# Mutations in a nanobody modelled against an Achromobacter rhodanese-like protein

The target is a rhodanese-like domain-containing protein from Achromobacter, and the sequence used may represent just one domain of it. The site is largely helical, spanning target residues Ala49 to His54 and Glu71 to Ala83, with Ile4 and loop residues such as Arg27 and Ala47 alongside.

Target sequence: MKQISDVAVPAREAAGESGSVILDVRRRPVFEAATDQIPGSKWRDPAEAGQWLHELDPSIPTIVYCVHGHEVSQSVALTLNEAGISARYIQGGIEAWREAGLPLVNKTEGAVE

Starting nanobody (VHH): DVQLVESGGGLVQAGGSLGLSCAASGTVSDLAIMGWYRQAPGKQREMVATSYFNAPSKYADSAKGRFTISRDNAKNTVYLQMNSLKPEDTAVYYCNYKAVSSSSLLEEYWGQGTQVTVSS

Computed backbone of the complex, before any changes:
């Protein structure tokens, strides 16, 4: 990977994929304040990526997102790829997903996921 | 910018142990990947161990079972404990730092290197 945009995926393309795992990697305070998530996504603390990446199946592509698709989701995507997990981040984050009119679900109450 | 300072190298007999440390300072990302590489004379630099924030993650085959990477995030410091050292471990050991900046740029920094010499 020569630049982080090499692992970007547009929201509409991500929405059309089946078989990928989608992770919400908004920082904890941001996630706790948020009201919605991308359907089927599970939250994972970006500060703990070094621990939970071992729970991922390397044969399954991973898509990660934060609010705007900047430093946080980009850093998580970098970490996963360095560990041998195929990972992309949603360009523009959940905000681009919302702007595209794609489906959203209510966040599960509390950080139990 | 980030600066990396390695320490802990030296001369040790085969079968011995050394601990390396690398302290990062400056604008350090809390999501940085840090690790250790080494370069022996006449060889290319190679990965030894990589720490993916809060967990030891990846080791070169030559290091598995003998070397342990660990990290103290409060001190922005990564460590490499090297046990059962062999003459072929002789190399300059470099700390490496990789991160995405707040401006969405990939950044990579290297330390100055610390010499490890293992005598037979």
């Amino acid at each position: 990977m020569k630049q982080i945009s090499d692992v970007a995926v547009p929201a509409r393309e991500a929405a059309g994929e089946s078989g990928s795992v989608i992770l919400d990697v908004r920082r904890r305070p941001v996630f706790e304040a948020a009201t919605d998530q991308i359907p089927g996504s599970k939250w994972r603390d970006p500060a703990e990526a070094g621990q939970w990446l071992h729970e991922l199946d390397p044969s399954i592509p991973t898509i990660v997102y934060c609010v705007h698709g900047h430093e946080v989701s980009q850093s998580v995507a970098l970490t996963l790829n360095e560990a041998g997990i195929s990972a992309r981040y949603i360009q523009g984050g959940i905000e681009a997903w919302r702007e595209a009119g794609l489906p959203l679900v209510n966040k599960t109450e509390g950080a139990v996921e | 910018d980030v600066q990396l300072v390695e320490s802990g190298g030296g001369l040790v007999q085969a079968g011995g142990s050394l601990g390396l440390s690398c302290a990062a300072s400056g604008t350090v990302s809390d999501l940085a990947i840090m690790g250790w590489y080494r370069q022996a004379p006449g060889k290319q630099r190679e990965m030894v161990a990589t720490s993916y924030f809060n967990a030891p993650s990846k080791y070169a085959d030559s290091a598995k079972g003998r070397f342990t990477i660990s990290r103290d995030n409060a001190k922005n410091t990564v460590y490499l404990q090297m046990n059962s050292l062999k003459p072929e471990d002789t190399a300059v050991y470099y700390c490496n730092y990789k991160a995405v900046s707040s401006s969405s740029l990939l950044e990579e920094y290297w330390g100055q290197g610390t010499q490890v010499t293992v005598s037979s």

Residues are numbered sequentially along each chain, without an antibody numbering scheme. All structures are computed, and every effect comes from comparing predicted interfaces, with nothing measured.

Initially, the nanobody's CDR1 forms a salt bridge from Asp30 to target Arg27 and rests Leu31 and Ile33 on the helix carrying target Leu78. CDR2 contacts the target through Tyr52, Asn54 and Ala55, while CDR3 contributes Lys98, Val100, Ser104 and Leu106. Each step mutates the parent sequence, meaning the best design so far, and is compared with it. All mutations are in the nanobody.

## Step 1: Val100→His

With Val100→His, the nanobody is expected to be a much weaker binder. Val100, in CDR3, lies against target Ile4, Gln74 and Leu78, whereas the histidine variant cannot be placed reliably on the target. A larger, polar ring probably fits poorly in this mostly hydrophobic spot. The parent sequence is kept.

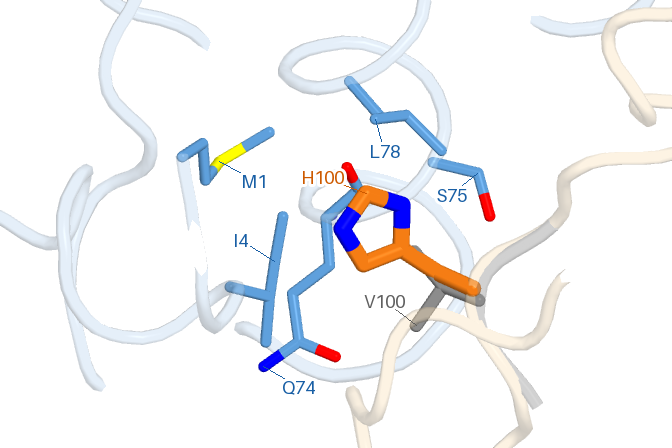
Val100→His overlaid on the parent's pose near target Ile4, Gln74 and Leu78, with the old side chain gray, the new one orange and target residues blue. Each close-up shows one of several predicted models, with close polar atoms joined by dashes; only those that persist from model to model count as bonds in the text.

## Step 2: Ala99→Phe

Ala99→Phe causes the modelled interface to deteriorate. This CDR3 alanine only grazes target Leu78, and phenylalanine finds no lasting contact. Nanobody Tyr52 also loses its packing on target Glu82 and Ala83 and its hydrogen bond to the Glu82 backbone, suggesting that the added bulk disturbs how the loops sit. Ala99 stays.

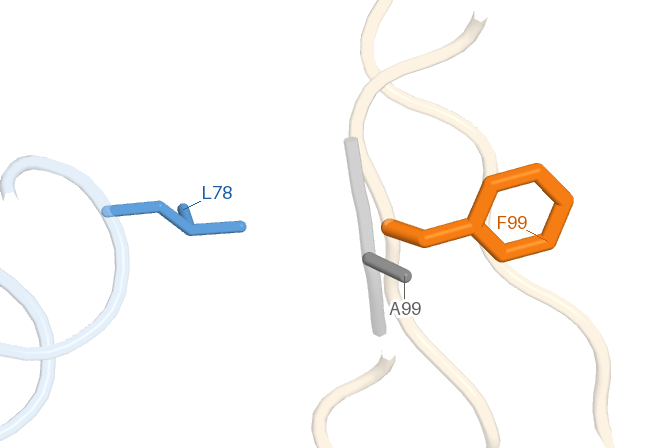
Ala99→Phe beside target Leu78.

## Step 3: Ile33→Asn and Tyr52→Thr

When Ile33→Asn and Tyr52→Thr are combined, the modelled interface deteriorates sharply. In the parent, Ile33 of CDR1 covers target Leu78, Thr79 and Glu82, and Tyr52 of CDR2 covers Leu53, Thr79, Glu82 and Ala83. The variant has no dependable pose. Both mutations remove nonpolar surface from the same helix face, a plausible cause, although their shares cannot be separated. Neither is retained.

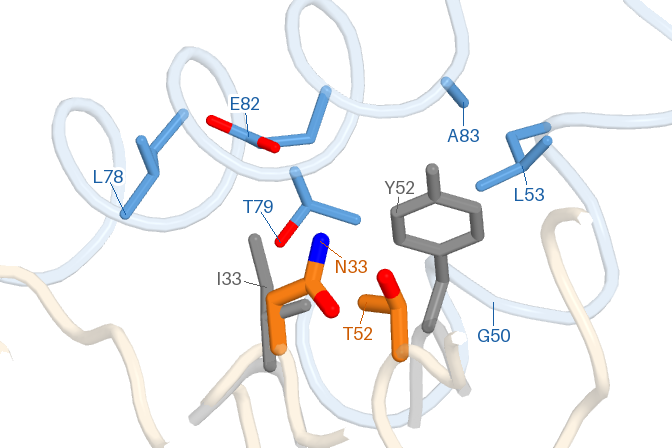
Ile33→Asn and Tyr52→Thr overlaid on the parent's pose, with target Leu53, Leu78, Thr79, Glu82 and Ala83.

## Step 4: Phe53→Arg and Lys58→Ile

The CDR2 pair Phe53→Arg and Lys58→Ile is expected to give a far weaker binder. Phe53 skims target Ala47 and Gly50, and arginine skims only Ala47. Isoleucine gives up the faint contact of Lys58 with target Glu82. Nanobody Tyr52 loses both its bond to the Glu82 backbone and its packing on Ala83, so the harm may be indirect. The pair is discarded.

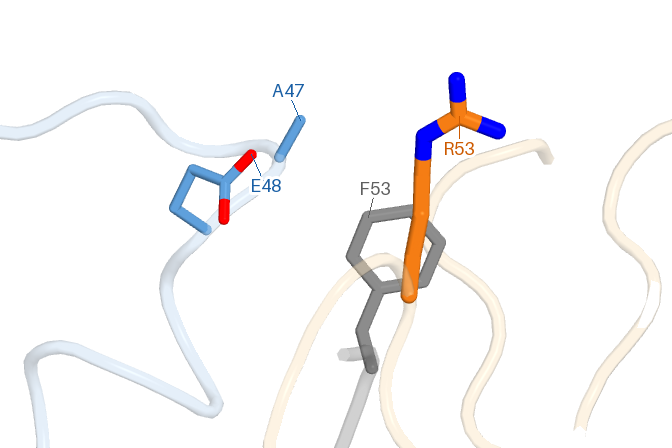
Phe53→Arg near target Ala47 and Glu48.

## Step 5: Ala55→Glu

Ala55→Glu leaves the modelled interface about as good as before. The CDR2 alanine rests on target Gly50, while glutamate makes no persistent contact, perhaps because its charge can remain in solvent. Nanobody Leu31 gains packing on target Val72. With no net gain, the parent sequence stands.

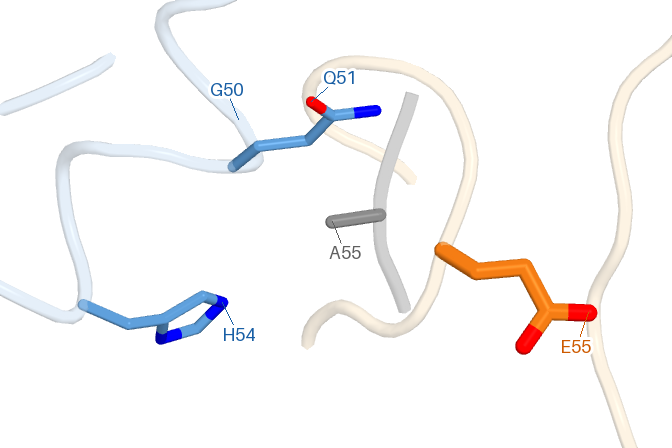
Ala55→Glu with target Gly50, Gln51 and His54.

## Step 6: Leu106→Phe

After Leu106→Phe in CDR3, the modelled interface deteriorates markedly. Both side chains lie on target Leu78. Elsewhere, nanobody Tyr52 gains contact with target Gly50, and nanobody Asp30 comes near the like-charged target Glu71. These changes do not readily explain so large a loss, though a rigid ring may fit less well than leucine. Leu106 is kept.

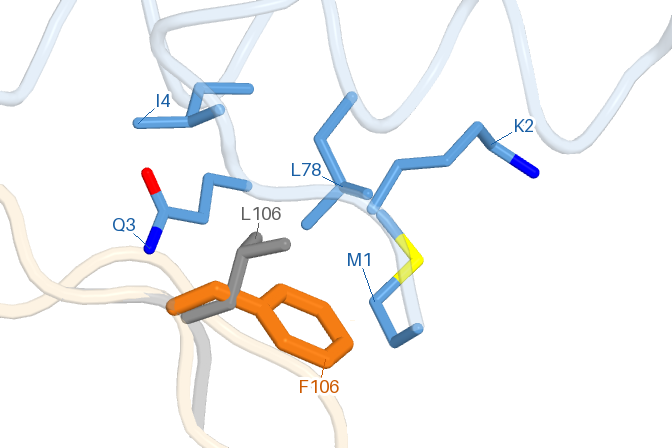
Leu106→Phe near target Met1 to Ile4 and Leu78.

## Step 7: Ala99→Thr

The Ala99→Thr variant is expected to be a weaker binder. Threonine loses alanine's light touch on target Leu78, and the nanobody shifts. Its Leu31 moves from target Ser75 to Glu71, and its Tyr52 leaves target Glu82, hydrogen bond included, for Ala49 and Ser75. Both larger residues tried at position 99 pull Tyr52 off Glu82, which suggests a need for a small side chain. Alanine remains.

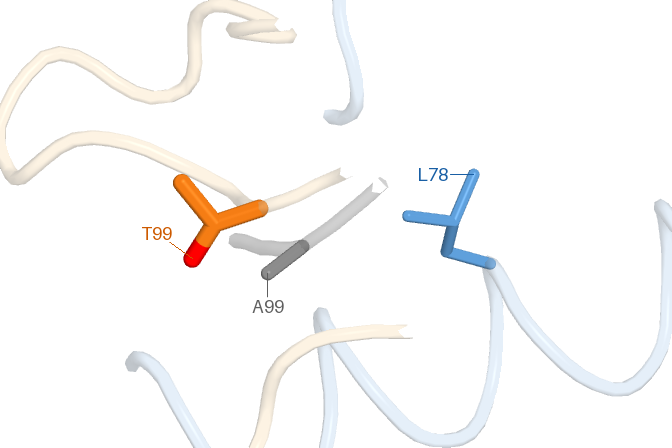
Ala99→Thr beside target Leu78.

## Step 8: Phe53→Pro

Phe53→Pro improves the modelled interface. Where phenylalanine only brushes target Ala47 and Gly50, proline packs against Thr79 and forms a main-chain hydrogen bond with Gly50. Nanobody Leu31 also gains contacts with target Arg27, Ala47 and Val72. Proline has no amide hydrogen, so its carbonyl must be the acceptor, and its compact ring may let CDR2 settle closer. This variant becomes the parent sequence.

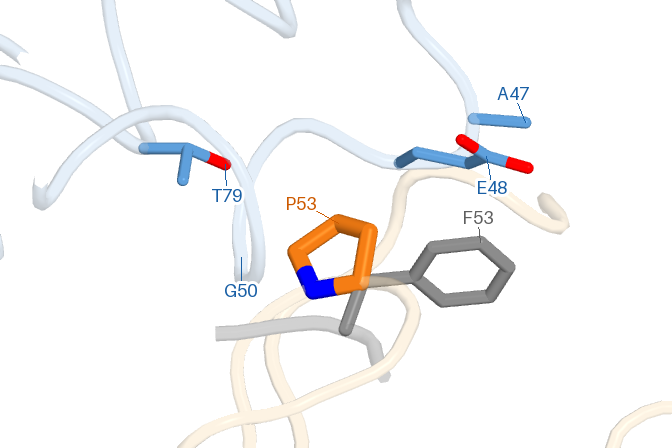
Phe53→Pro with target Ala47, Glu48, Gly50 and Thr79.

## Step 9: Ser29→Ala and Ser104→Lys

Together, Ser29→Ala and Ser104→Lys are expected to make a much weaker binder. Ser29 of CDR1 has only marginal contact with target Glu71, while Ser104 of CDR3 hydrogen-bonds to target Gln74. No reliable pose emerges for the variant. Replacing a short hydrogen-bonding residue with a long, charged one could be responsible, but neither mutation is tested alone. Both serines stay.

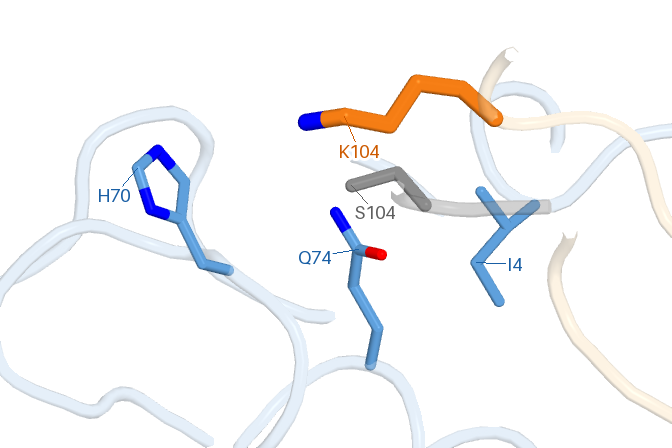
Ser104→Lys near target Ile4, His70 and Gln74.

## Step 10: Pro56→Gly

With Pro56→Gly in CDR2, the nanobody is expected to be a stronger binder. Proline lies against target Gly50, Gln51 and His54, whereas glycine hardly reaches Gly50. Its neighbours gain instead: Tyr52 packs on target Gly50, Ala55 packs on Gln51, and Asn54 hydrogen-bonds to the Ala47 backbone. The bonds from Tyr52 to target Glu82 and from Pro53 to target Gly50 are lost. Glycine's flexibility may allow a better overall fit of the loop, and the mutation is carried forward.

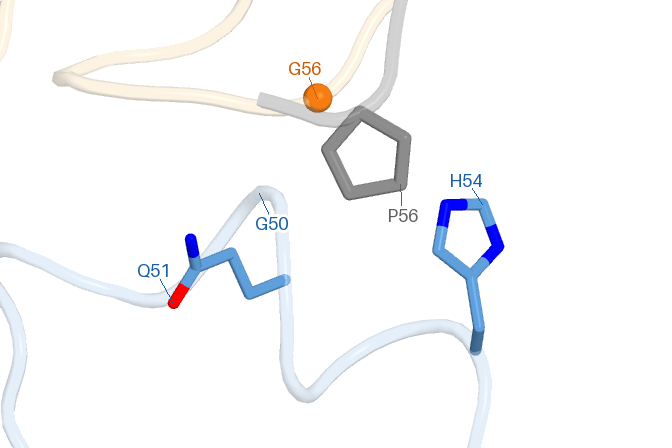
Pro56→Gly facing target Gly50, Gln51 and His54.

## Step 11: Asn54→Asp and Gly56→Leu

On introducing Asn54→Asp and Gly56→Leu, the modelled interface deteriorates greatly. Aspartate trades asparagine's contacts with target Ala47 for packing on Glu48, Gly50 and Gln51 and hydrogen bonds to the Gly50 and Gln51 backbone. Leucine also packs on Gly50 and Gln51. However, nanobody Tyr52 loses target Leu53, and Ala55 loses Gln51. A negative charge beside Glu48, bulk at position 56, or both may outweigh the new contacts. The parent sequence is unchanged.

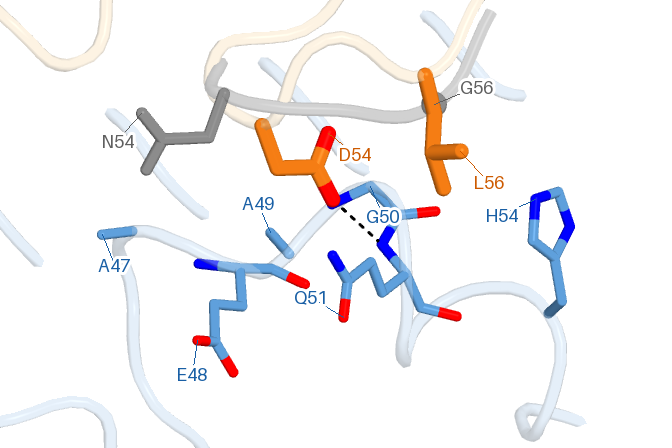
Asn54→Asp and Gly56→Leu along target Ala47 to Gln51 and His54.

## Step 12: Ile33→Leu and Ser102→Glu

Ile33→Leu with Ser102→Glu is expected to bind about as well as the parent sequence. Leucine preserves isoleucine's packing on target Leu78, Thr79 and Glu82. In CDR3, Ser102 scarcely meets target Glu71, and glutamate puts a like charge near it. Nanobody Lys58 gains a hydrogen bond to the target's Glu82 backbone, and Lys98 gains packing on Leu78. Small effects may cancel, and the pair is not adopted.

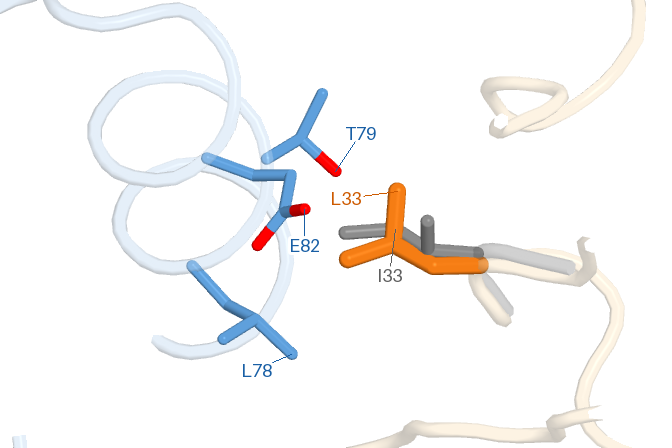
Ile33→Leu against target Leu78, Thr79 and Glu82.

## Step 13: Leu31→Phe and Lys58→Ala

The modelled interface holds level under Leu31→Phe and Lys58→Ala. Phenylalanine keeps leucine's contacts with target Arg27, Val72 and Ser75 and exchanges Ala47 for Pro46, so this spot appears to have room for a ring. Alanine drops the slight contact of Lys58 with target Glu82, on which nanobody Lys98 now packs. The parent sequence is retained.

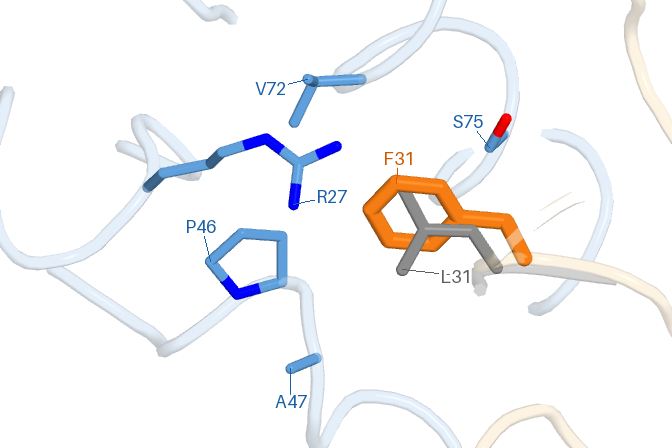
Leu31→Phe among target Arg27, Pro46, Ala47, Val72 and Ser75.

## Step 14: Ile33→Pro

Ile33→Pro is expected to yield a far weaker binder. Isoleucine spans target Leu78, Thr79 and Glu82, but with proline the complex has no trustworthy arrangement. Proline reaches less far and may distort the strand leaving CDR1. Alongside the leucine and asparagine variants, this points to a need for a sizeable aliphatic side chain. Ile33 stays.

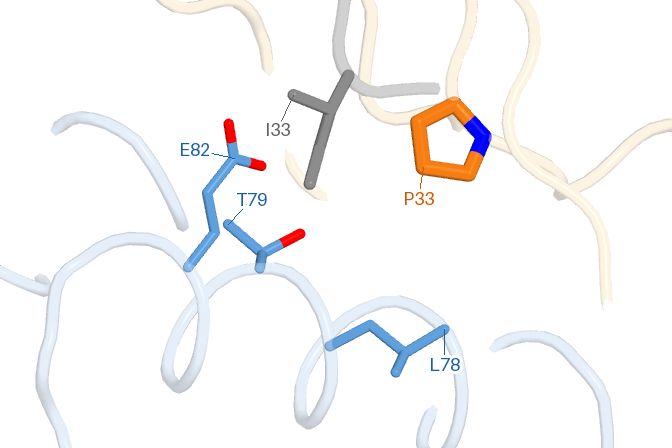
Ile33→Pro with target Leu78, Thr79 and Glu82.

## Step 15: Ser102→Arg

Ser102→Arg makes no appreciable difference to the modelled interface. Like serine, arginine only grazes target Glu71, forming no salt bridge despite its opposite charge. Nanobody Asp30 also moves close to that glutamate. Position 102 is probably too exposed for charge to matter much, and the mutation is set aside.

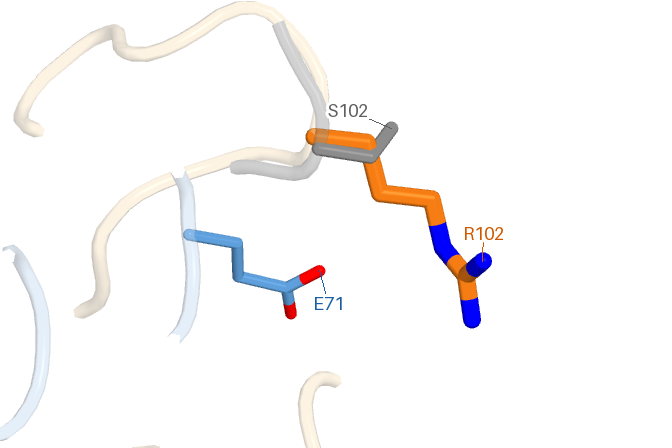
Ser102→Arg near target Glu71.

## Step 16: Ser101→Pro

With Ser101→Pro, the modelled interface deteriorates severely. This CDR3 serine makes slight contact with target Glu71, and proline makes none that persists. Nanobody Ser29 gains a hydrogen bond to Glu71, while Asp30 brings a like charge near it. The contacts hardly account for the size of the loss, which may reflect strain in the CDR3 backbone. Ser101 is kept.

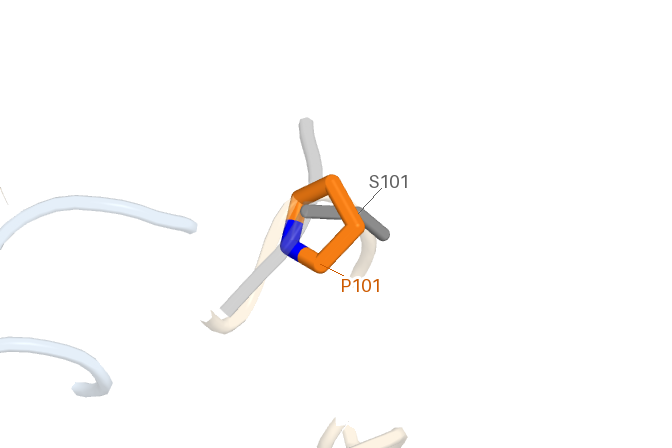
Ser101→Pro, with no target residue close enough to be drawn.

## Step 17: Tyr52→Phe and Ser102→Glu

Combining Tyr52→Phe with Ser102→Glu improves the modelled interface. Phenylalanine keeps tyrosine's packing on target Leu53, Thr79 and Ala83 and exchanges Gly50 for Glu82. Glu102 again lies near the like-charged target Glu71, which serine only brushes. Nanobody Pro53 gains main-chain hydrogen bonds with target Ala49 and Gly50, and Leu31 reaches Pro46, although Asn54 loses a bond to the Ala47 backbone. Removing the hydroxyl may let the ring seat better, but neither mutation is isolated. Both enter the parent sequence.

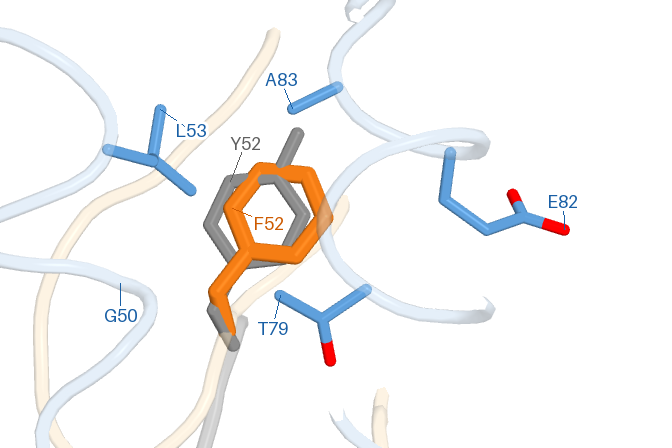
Tyr52→Phe amid target Gly50, Leu53, Thr79, Glu82 and Ala83.

## Step 18: Lys98→Pro

The nanobody carrying Lys98→Pro is expected to be a much weaker binder. Lysine, in CDR3, forms a salt bridge with target Glu82, whereas proline only skims target Met1 in a shifted pose. Nanobody Phe52 loses target Leu53 and Ala83, and Pro53 loses its bond to Ala49. New packing of Ala55, Ser104 and Leu106 on target Gly50, His70 and Gln74, respectively, does not compensate. Both the missing charge and the constrained backbone may contribute. Lys98 is retained.

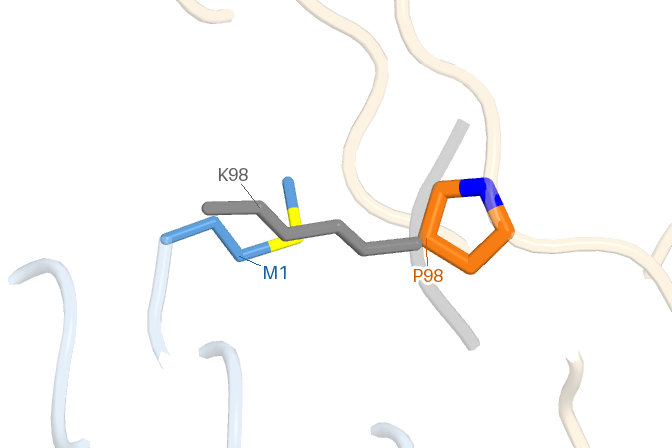
Lys98→Pro near target Met1, with the parent overlaid on the new pose.

## The resulting design

The best design comes from step 17 and carries Tyr52→Phe, Phe53→Pro, Pro56→Gly and Ser102→Glu. It is expected to be a far stronger binder than the starting nanobody, and its interface is predicted with confidence.

Final sequence: DVQLVESGGGLVQAGGSLGLSCAASGTVSDLAIMGWYRQAPGKQREMVATSFPNAGSKYADSAKGRFTISRDNAKNTVYLQMNSLKPEDTAVYYCNYKAVSESSLLEEYWGQGTQVTVSS

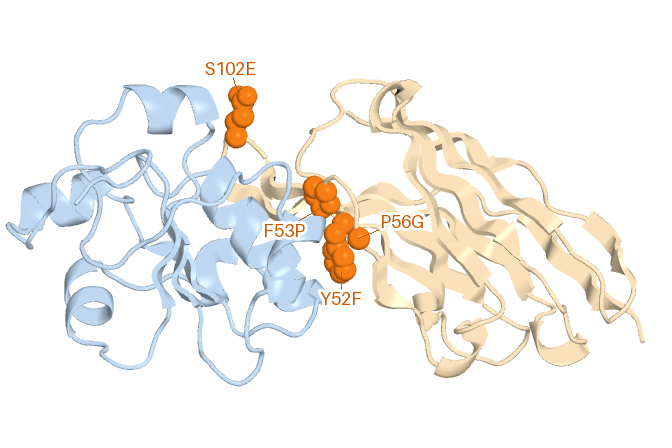
The final complex, with the target pale blue, the nanobody pale orange and side chains that differ from the start as orange spheres.

## What the predictions favor for this target

The predictions favor close nonpolar packing around target Leu78 and Thr79. That means isoleucine or perhaps leucine at nanobody position 33, valine at 100, leucine at 106, and an aromatic ring at 52, phenylalanine in the best design, reaching target Leu53 and Ala83. Position 31 appears to accept leucine or phenylalanine against target Val72 and Ser75.

Along target Ala47 to Gln51, backbone fit seems to matter most. Pro53 and Gly56 each improve the modelled interface, and in the final design Pro53 and Asn54 make main-chain hydrogen bonds there. The best design also keeps salt bridges from Asp30 to target Arg27 and from Lys98 to target Glu82, and hydrogen bonds from Ser104 to target Gln74 and from Lys58 to the Glu82 backbone. Positions 55 and 102 tolerate charge.

The predictions disfavor enlarging Ala99, placing histidine at 100 or phenylalanine at 106, and introducing proline at 33, 98 or 101. They also argue against making both 33 and 52 small and polar, and against the pairs Phe53→Arg with Lys58→Ile, Ser29→Ala with Ser104→Lys, and Asn54→Asp with Gly56→Leu.